# Minibinder variants against integration host factor subunit alpha

The binder covered a largely nonpolar surface of integration host factor subunit alpha from Azorhizobium caulinodans. Helices supplied most of this surface, with adjoining strands, a serine-bearing loop and several charged side chains completing it. All structures and outcomes described here were computed predictions, untested by experiment.

Target sequence: MAGRTITRADLCEAVYQQVGLSRTESAALVEMVLREIADCLAKGETVKLSSFGSFVVRDKGQRVGRNPKTGEEVPIEPRRVMVFKPSSILKNRINGRTGKAAGRE

Starting binder, 90 residues: NNYYNKLSKKEKRLFLRAIRILMATAIVFHTLRAAAGDKPTRKDIKYDVDFGIKFVRKVLKKGTKDKKLRKEIIKEAKKEALERLYKIFQ

Predicted complex (target, then binder):
Amino acid sequence: MAGRTITRADLCEAVYQQVGLSRTESAALVEMVLREIADCLAKGETVKLSSFGSFVVRDKGQRVGRNPKTGEEVPIEPRRVMVFKPSSILKNRINGRTGKAAGRE
Amino acid sequence: NNYYNKLSKKEKRLFLRAIRILMATAIVFHTLRAAAGDKPTRKDIKYDVDFGIKFVRKVLKKGTKDKKLRKEIIKEAKKEALERLYKIFQ
Repeated sequence: MAGRTITRADLCEAVYQQVGLSRTESAALVEMVLREIADCLAKGETVKLSSFGSFVVRDKGQRVGRNPKTGEEVPIEPRRVMVFKPSSILKNRINGRTGKAAGRE
Repeated sequence: NNYYNKLSKKEKRLFLRAIRILMATAIVFHTLRAAAGDKPTRKDIKYDVDFGIKFVRKVLKKGTKDKKLRKEIIKEAKKEALERLYKIFQ
């Protein structure tokens, strides 16, 4: 694992170079895309990105846990969680299984 | 582009804005995919552009109350954005 982190700045640079906008406009559009994804998830909607994966929101219902000191049962509040489900294409790429022998096009 | 030439100055600005939003959406998603080194397919590009239409609708509603114009701009901006993206990702 190479250890390189892709950041928001990397996304902005890609938009800047490919779309031909100013750096300020490119950053604004990147922020808009990320915000829309977040807003959709906050509403409980699934965000699917073809050949990449899906961000899915699930409801965790009320559960019962135990106080580790006393052993008494206590309720656990319901909450929503987000789960990312990679596509099969992405899973294969992460494991090096692109189906291309030399890996060049 | 014949459609672009028919538009007023304000409508041209909205049309260009729509195209740019769709292209930026697709490029953001493809940059995330390219972290593994693969080129996007035409289906991936089309799907990303379709995702970006949500953003375009919101922007166009702020720019004009003309619902028929908004639908026309979305249709034509999608065509133009796809054409440009297919060339970039050949």

The binder engaged the target mainly through its helices 2 and 3. Each variant was made from, and compared with, the best design up to that point, called the reference.

## 1. A36Q and D44H

Binder A36, in helix 2, lay against target R93, while D44, in helix 3, hydrogen-bonded to target S50 and S51. Calculations indicated that A36Q with D44H disfavored complex formation, and the reference was kept. The variant could not be placed reliably on the target. Disrupted serine bonds or crowding by glutamine were possible causes.

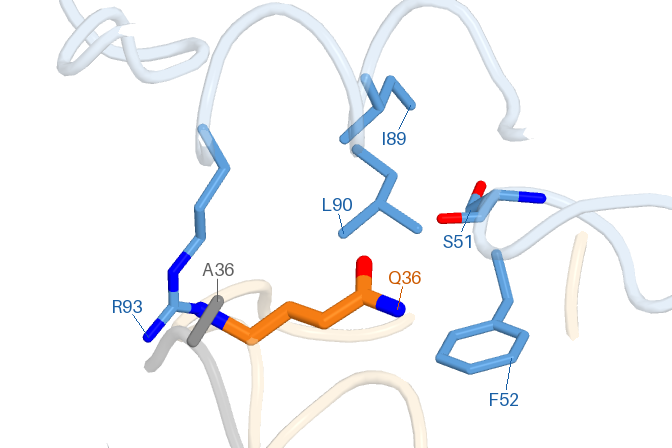
A36Q near target F52, I89 and R93, with the old side chain gray, the new one orange and target residues blue. Each close-up shows one of several predicted models, with close polar atoms joined by dashes; only those that persist from model to model count as bonds in the text.

## 2. V28I and D44Y

Binder V28, in helix 2, touched target L11, and D44 bonded to the target's loop serines. Introducing V28I and D44Y slightly decreased predicted affinity, and neither was retained. I28 additionally reached target V15, V30 and V33, but Y44 merely rested on target S51, and binder R33 lost its bond to the target S50 backbone. The polar losses may have outweighed the extra packing.

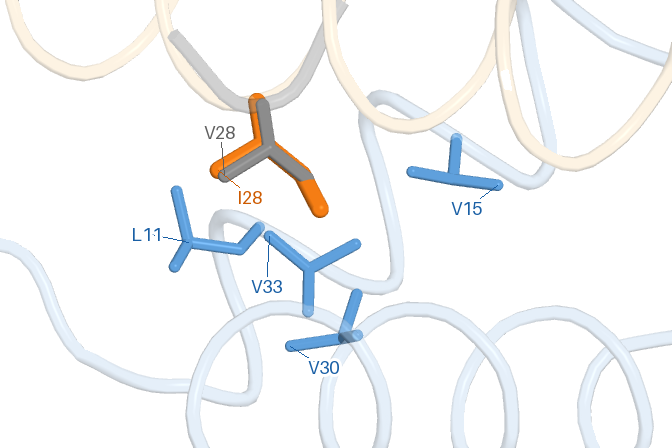
V28I among target L11, V15, V30 and V33.

## 3. R20Y

Binder R20, in helix 2, rested on target L21. The predicted binding outlook for R20Y was positive, and this variant became the reference. Y20 covered target V19 as well as L21, and binder I88, in helix 4, met target Q18. An aromatic ring probably suited this nonpolar patch better than a flexible, charged arginine.

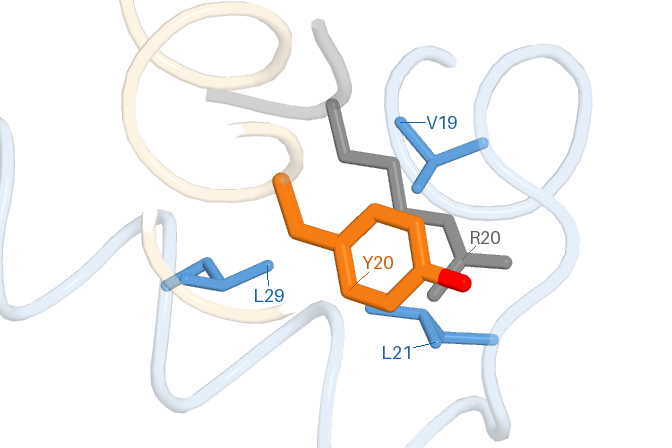
R20Y beside target V19, L21 and L29.

## 4. I27T and R33K

In binder helix 2, I27 contacted target A14, V15 and Q18, and R33 hydrogen-bonded to the target S50 backbone. With I27T and R33K, modelled target engagement was comparable to that of the reference, which was kept. T27 preserved the same neighbors, while K33 lay against target L49 and S50 without the hydrogen bond. Threonine's branched shape and lysine's long, cationic chain apparently made adequate substitutes.

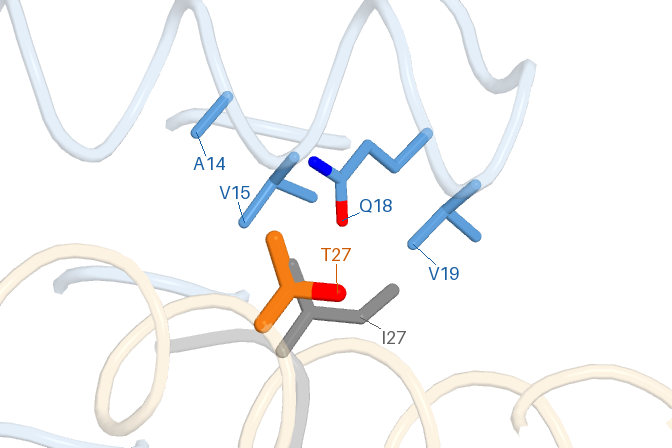
I27T with target A14, V15, Q18 and V19.

## 5. R17V and K54N

Binder R17, in helix 2, had no persistent target contact, whereas K54, in helix 3, formed a salt bridge with target E45. R17V with K54N amounted to a slight upgrade in predicted binding, and both were carried forward. Neither new residue touched the target consistently, so their contacts did not explain the gain. Elsewhere, binder F29 and L32 replaced A36 against target F52.

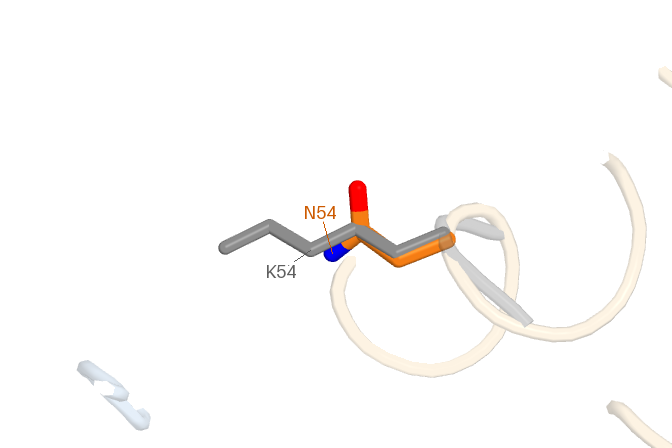
K54N, with the old binder overlaid on the new pose and no target residue near enough to draw.

## 6. Y47E and F55I

In binder helix 3, Y47 lay over target S50 and S51, and F55 over target M32, V33 and E36. Calculations indicated that Y47E with F55I favored complex formation, making this the new reference. E47 hydrogen-bonded to target S50, I55 kept the partners of the old ring, and binder A36 gained a backbone hydrogen bond to target R93. A smaller polar group may have suited the serine loop, although neither change was tested alone.

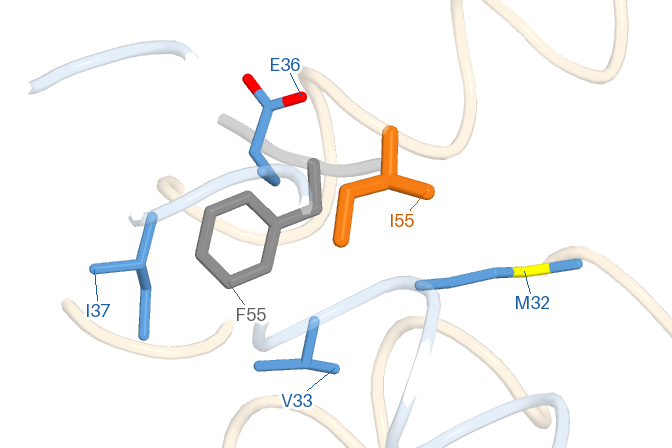
F55I facing target M32, V33, E36 and I37.

## 7. E47Q and I88Q

Binder E47 hydrogen-bonded to target S50, and I88 touched target Q18. Introducing E47Q and I88Q left predicted affinity essentially unchanged, and the reference stood. Q47 preserved the serine bond, suggesting that it needed no charge. Q88 bonded to the backbone and side chain of target Q18, perhaps only replacing bonds otherwise made with water.

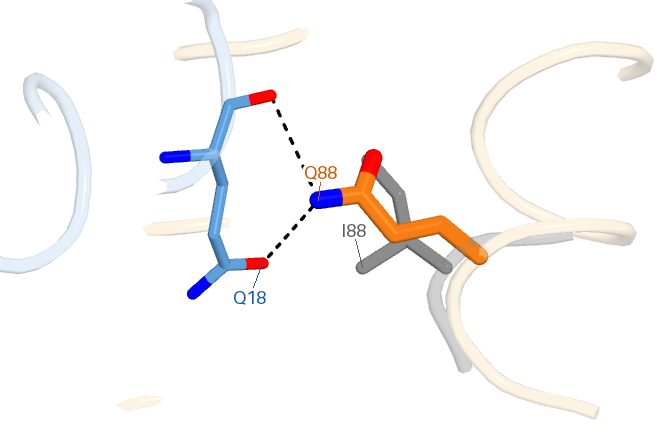
I88Q next to target Q18.

## 8. L32D

Binder L32, in helix 2, sat against target L11. The predicted binding outlook for L32D was strongly negative, and the change was dropped. D32 formed a salt bridge with target R93 in an altered pose, and binder V28 lost target L11 and V33. The cost of burying a carboxylate among nonpolar residues probably drove the rearrangement.

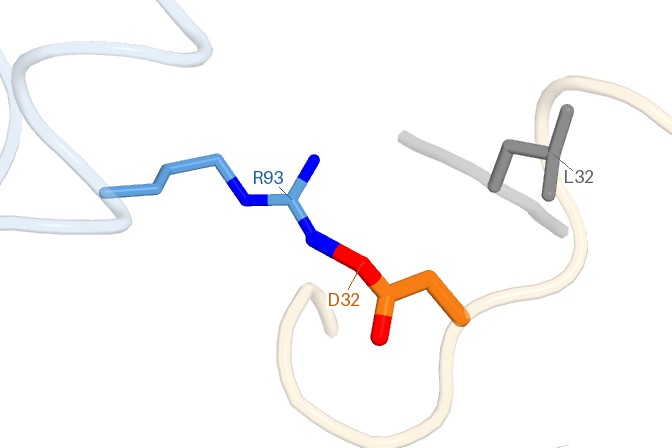
L32D and target R93, with the old binder overlaid on the new pose.

## 9. L32W and K58R

Binder L32 touched target L11, while K58, in helix 3, paired with target E36 and lay near the like-charged target K43. With L32W and K58R, modelled engagement fell far below that of the reference, which was kept. No dependable bound arrangement emerged. Tryptophan may have been too bulky for its site, but a contribution from K58R could not be excluded.

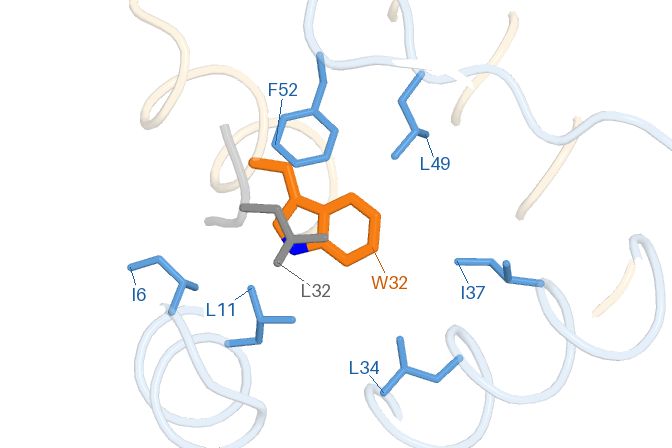
L32W amid target I6, L11, L49 and F52.

## 10. Y20H and D38I

Binder Y20 covered target V19, L21 and L29, and D38, in the loop after helix 2, formed a salt bridge with target R93. Y20H with D38I represented an upgrade in predicted binding and became the reference. H20 retained the same partners, while I38 nestled against target I89, L90 and R93. Binder E47 exchanged its bond to target S50 for a salt bridge with target K48. The added nonpolar coverage was a plausible cause, though the changes were not separated.

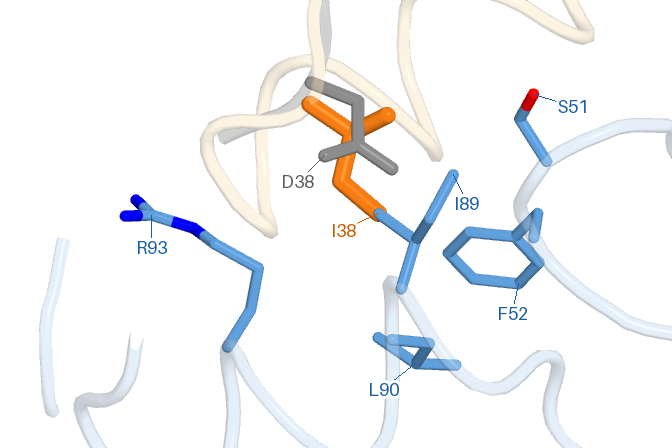
D38I near target I89, L90 and R93.

## 11. R33A and L60V

Binder R33 bonded to the target S50 backbone and leaned on target F52; L60, in helix 3, had no lasting target contact. Calculations indicated that R33A with L60V disfavored complex formation, so both were discarded. A33 still touched target F52, and V60 remained off the interface. Target S50 lost its bonds to both binder positions 33 and 44, which likely loosened the hold on that loop.

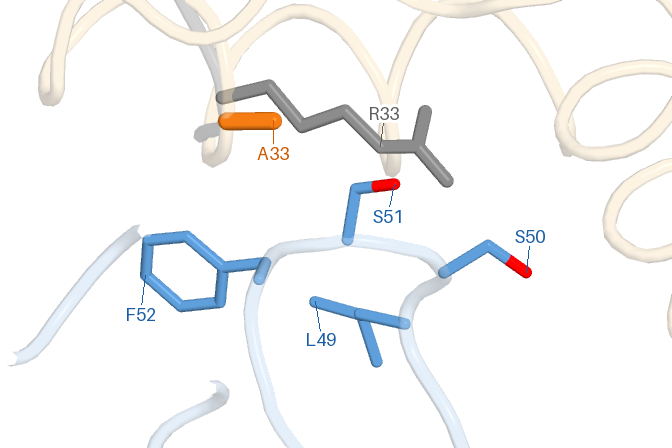
R33A beside target L49, S50, S51 and F52.

## 12. I38Y and N54H

Binder I38 contacted target I89, L90 and R93, while N54 only grazed target E36. Introducing I38Y and N54H decreased predicted affinity, and neither was kept. Y38 held the same neighbors and added hydrogen bonds to the backbone of target I89 and L90, while H54 settled against target E36. The binder's A36 bond to target R93 and E47 bridge to target K48 disappeared, possibly outweighing those gains.

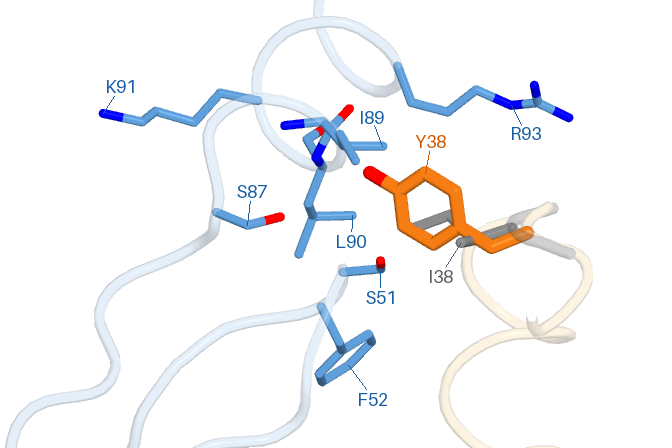
I38Y with target S87, I89, L90 and R93.

## 13. H20K and R33A

Binder H20 lay on target V19, L21 and L29, and R33 engaged target S50 and F52. The predicted binding outlook for H20K with R33A was negative, leaving the reference in place. K20 gained a salt bridge with target E25 but left target V19, and A33 scarcely reached target F52. The bonds from binder positions 33 and 44 to target S50 were again lost, and the new bridge apparently did not compensate.

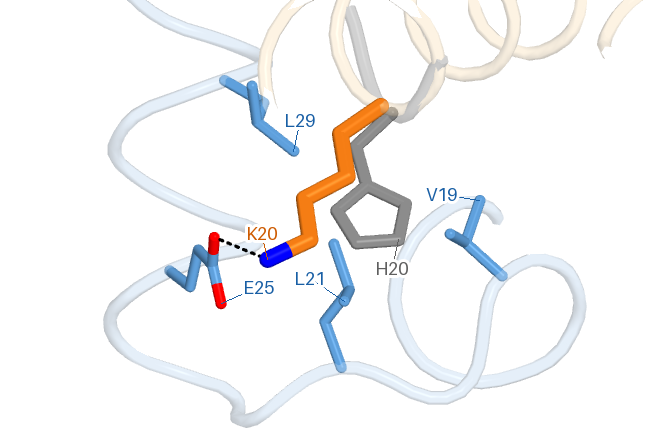
H20K among target V19, L21, E25 and L29.

## 14. Y3F and L32F

Binder Y3, in helix 1, made no regular target contact, and L32 now rested on target F52. With Y3F and L32F, modelled engagement was similar to that of the reference, and neither was adopted. F3 stayed off the interface, while F32 reached target L49 as well as F52. Binder R33 lost contact with target F52, suggesting that packing had simply been redistributed.

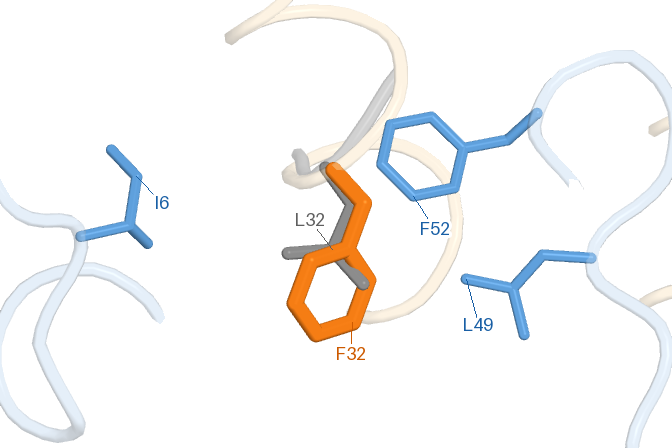
L32F near target I6, L49 and F52.

## 15. L32F and G63E

Binder L32 touched target F52, whereas G63, in helix 3, had no stable target partner. L32F with G63E was neutral for predicted binding, and the reference remained. F32 again contacted target L49 and F52, and E63 found no consistent partner. The repeated result suggested that this site accepted phenylalanine without benefiting from it.

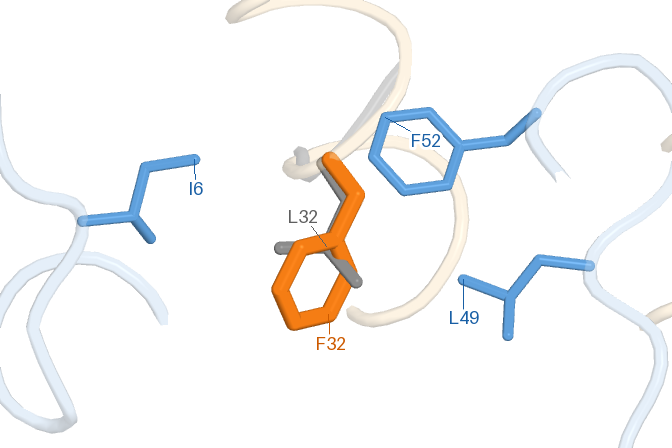
L32F in this variant, with target I6, L49 and F52.

## 16. V28I and R33A

Binder V28 contacted target L11 and V33, and R33 engaged target S50 and F52. Calculations indicated that V28I with R33A disfavored complex formation, and the pair was rejected. I28 extended to target V15 and V30, and A33 touched target F52, but binder positions 33 and 44 no longer bonded to target S50. As in variant 2, broader packing seemed unable to offset losses at the serine loop.

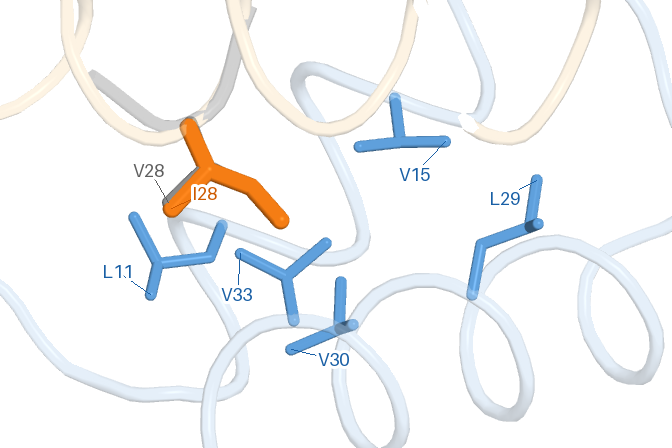
V28I surrounded by target L11, V15, L29, V30 and V33.

## Final design and target preferences

Variant 10 was the best design overall, with predicted binding far better than that of the start. It carried R17V, R20H, D38I, Y47E, K54N and F55I.

Final sequence: NNYYNKLSKKEKRLFLVAIHILMATAIVFHTLRAAAGIKPTRKDIKEDVDFGINIVRKVLKKGTKDKKLRKEIIKEAKKEALERLYKIFQ

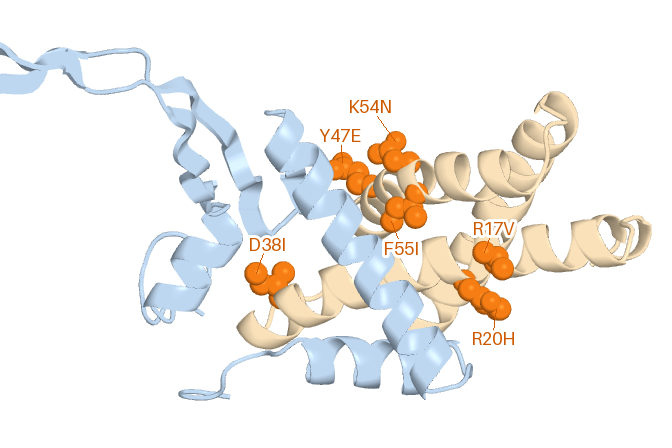
The final complex, with the target pale blue, the binder pale orange and side chains differing from the start as orange spheres.

The predictions favored a mostly nonpolar face on binder helix 2, where A24, I27, V28, F29 and L32 covered target L11, V15, V33, I37, L49 and F52. Leucine or phenylalanine suited binder position 32. At the ends of this face, the better designs placed a ring at position 20, over target V19 and L21, and isoleucine at position 38, against target I89 and L90. Only the benefit of tyrosine at position 20 was shown in isolation.

At the target's serine loop, the predictions favored a long basic residue at binder position 33, aspartate at 44, and glutamate or glutamine at 47. Further along helix 3, nonpolar F51 and I55 extended the covered surface, and K58 paired with target E36.

The clearest feature to avoid was aspartate at binder position 32. Paired changes also argued, less directly, against tryptophan at 32, alanine at 33, tyrosine at 38 and rings at 44. Added salt bridges or hydrogen bonds did not by themselves ensure better predicted binding, particularly when the nonpolar core or the hold on the serine loop was disturbed.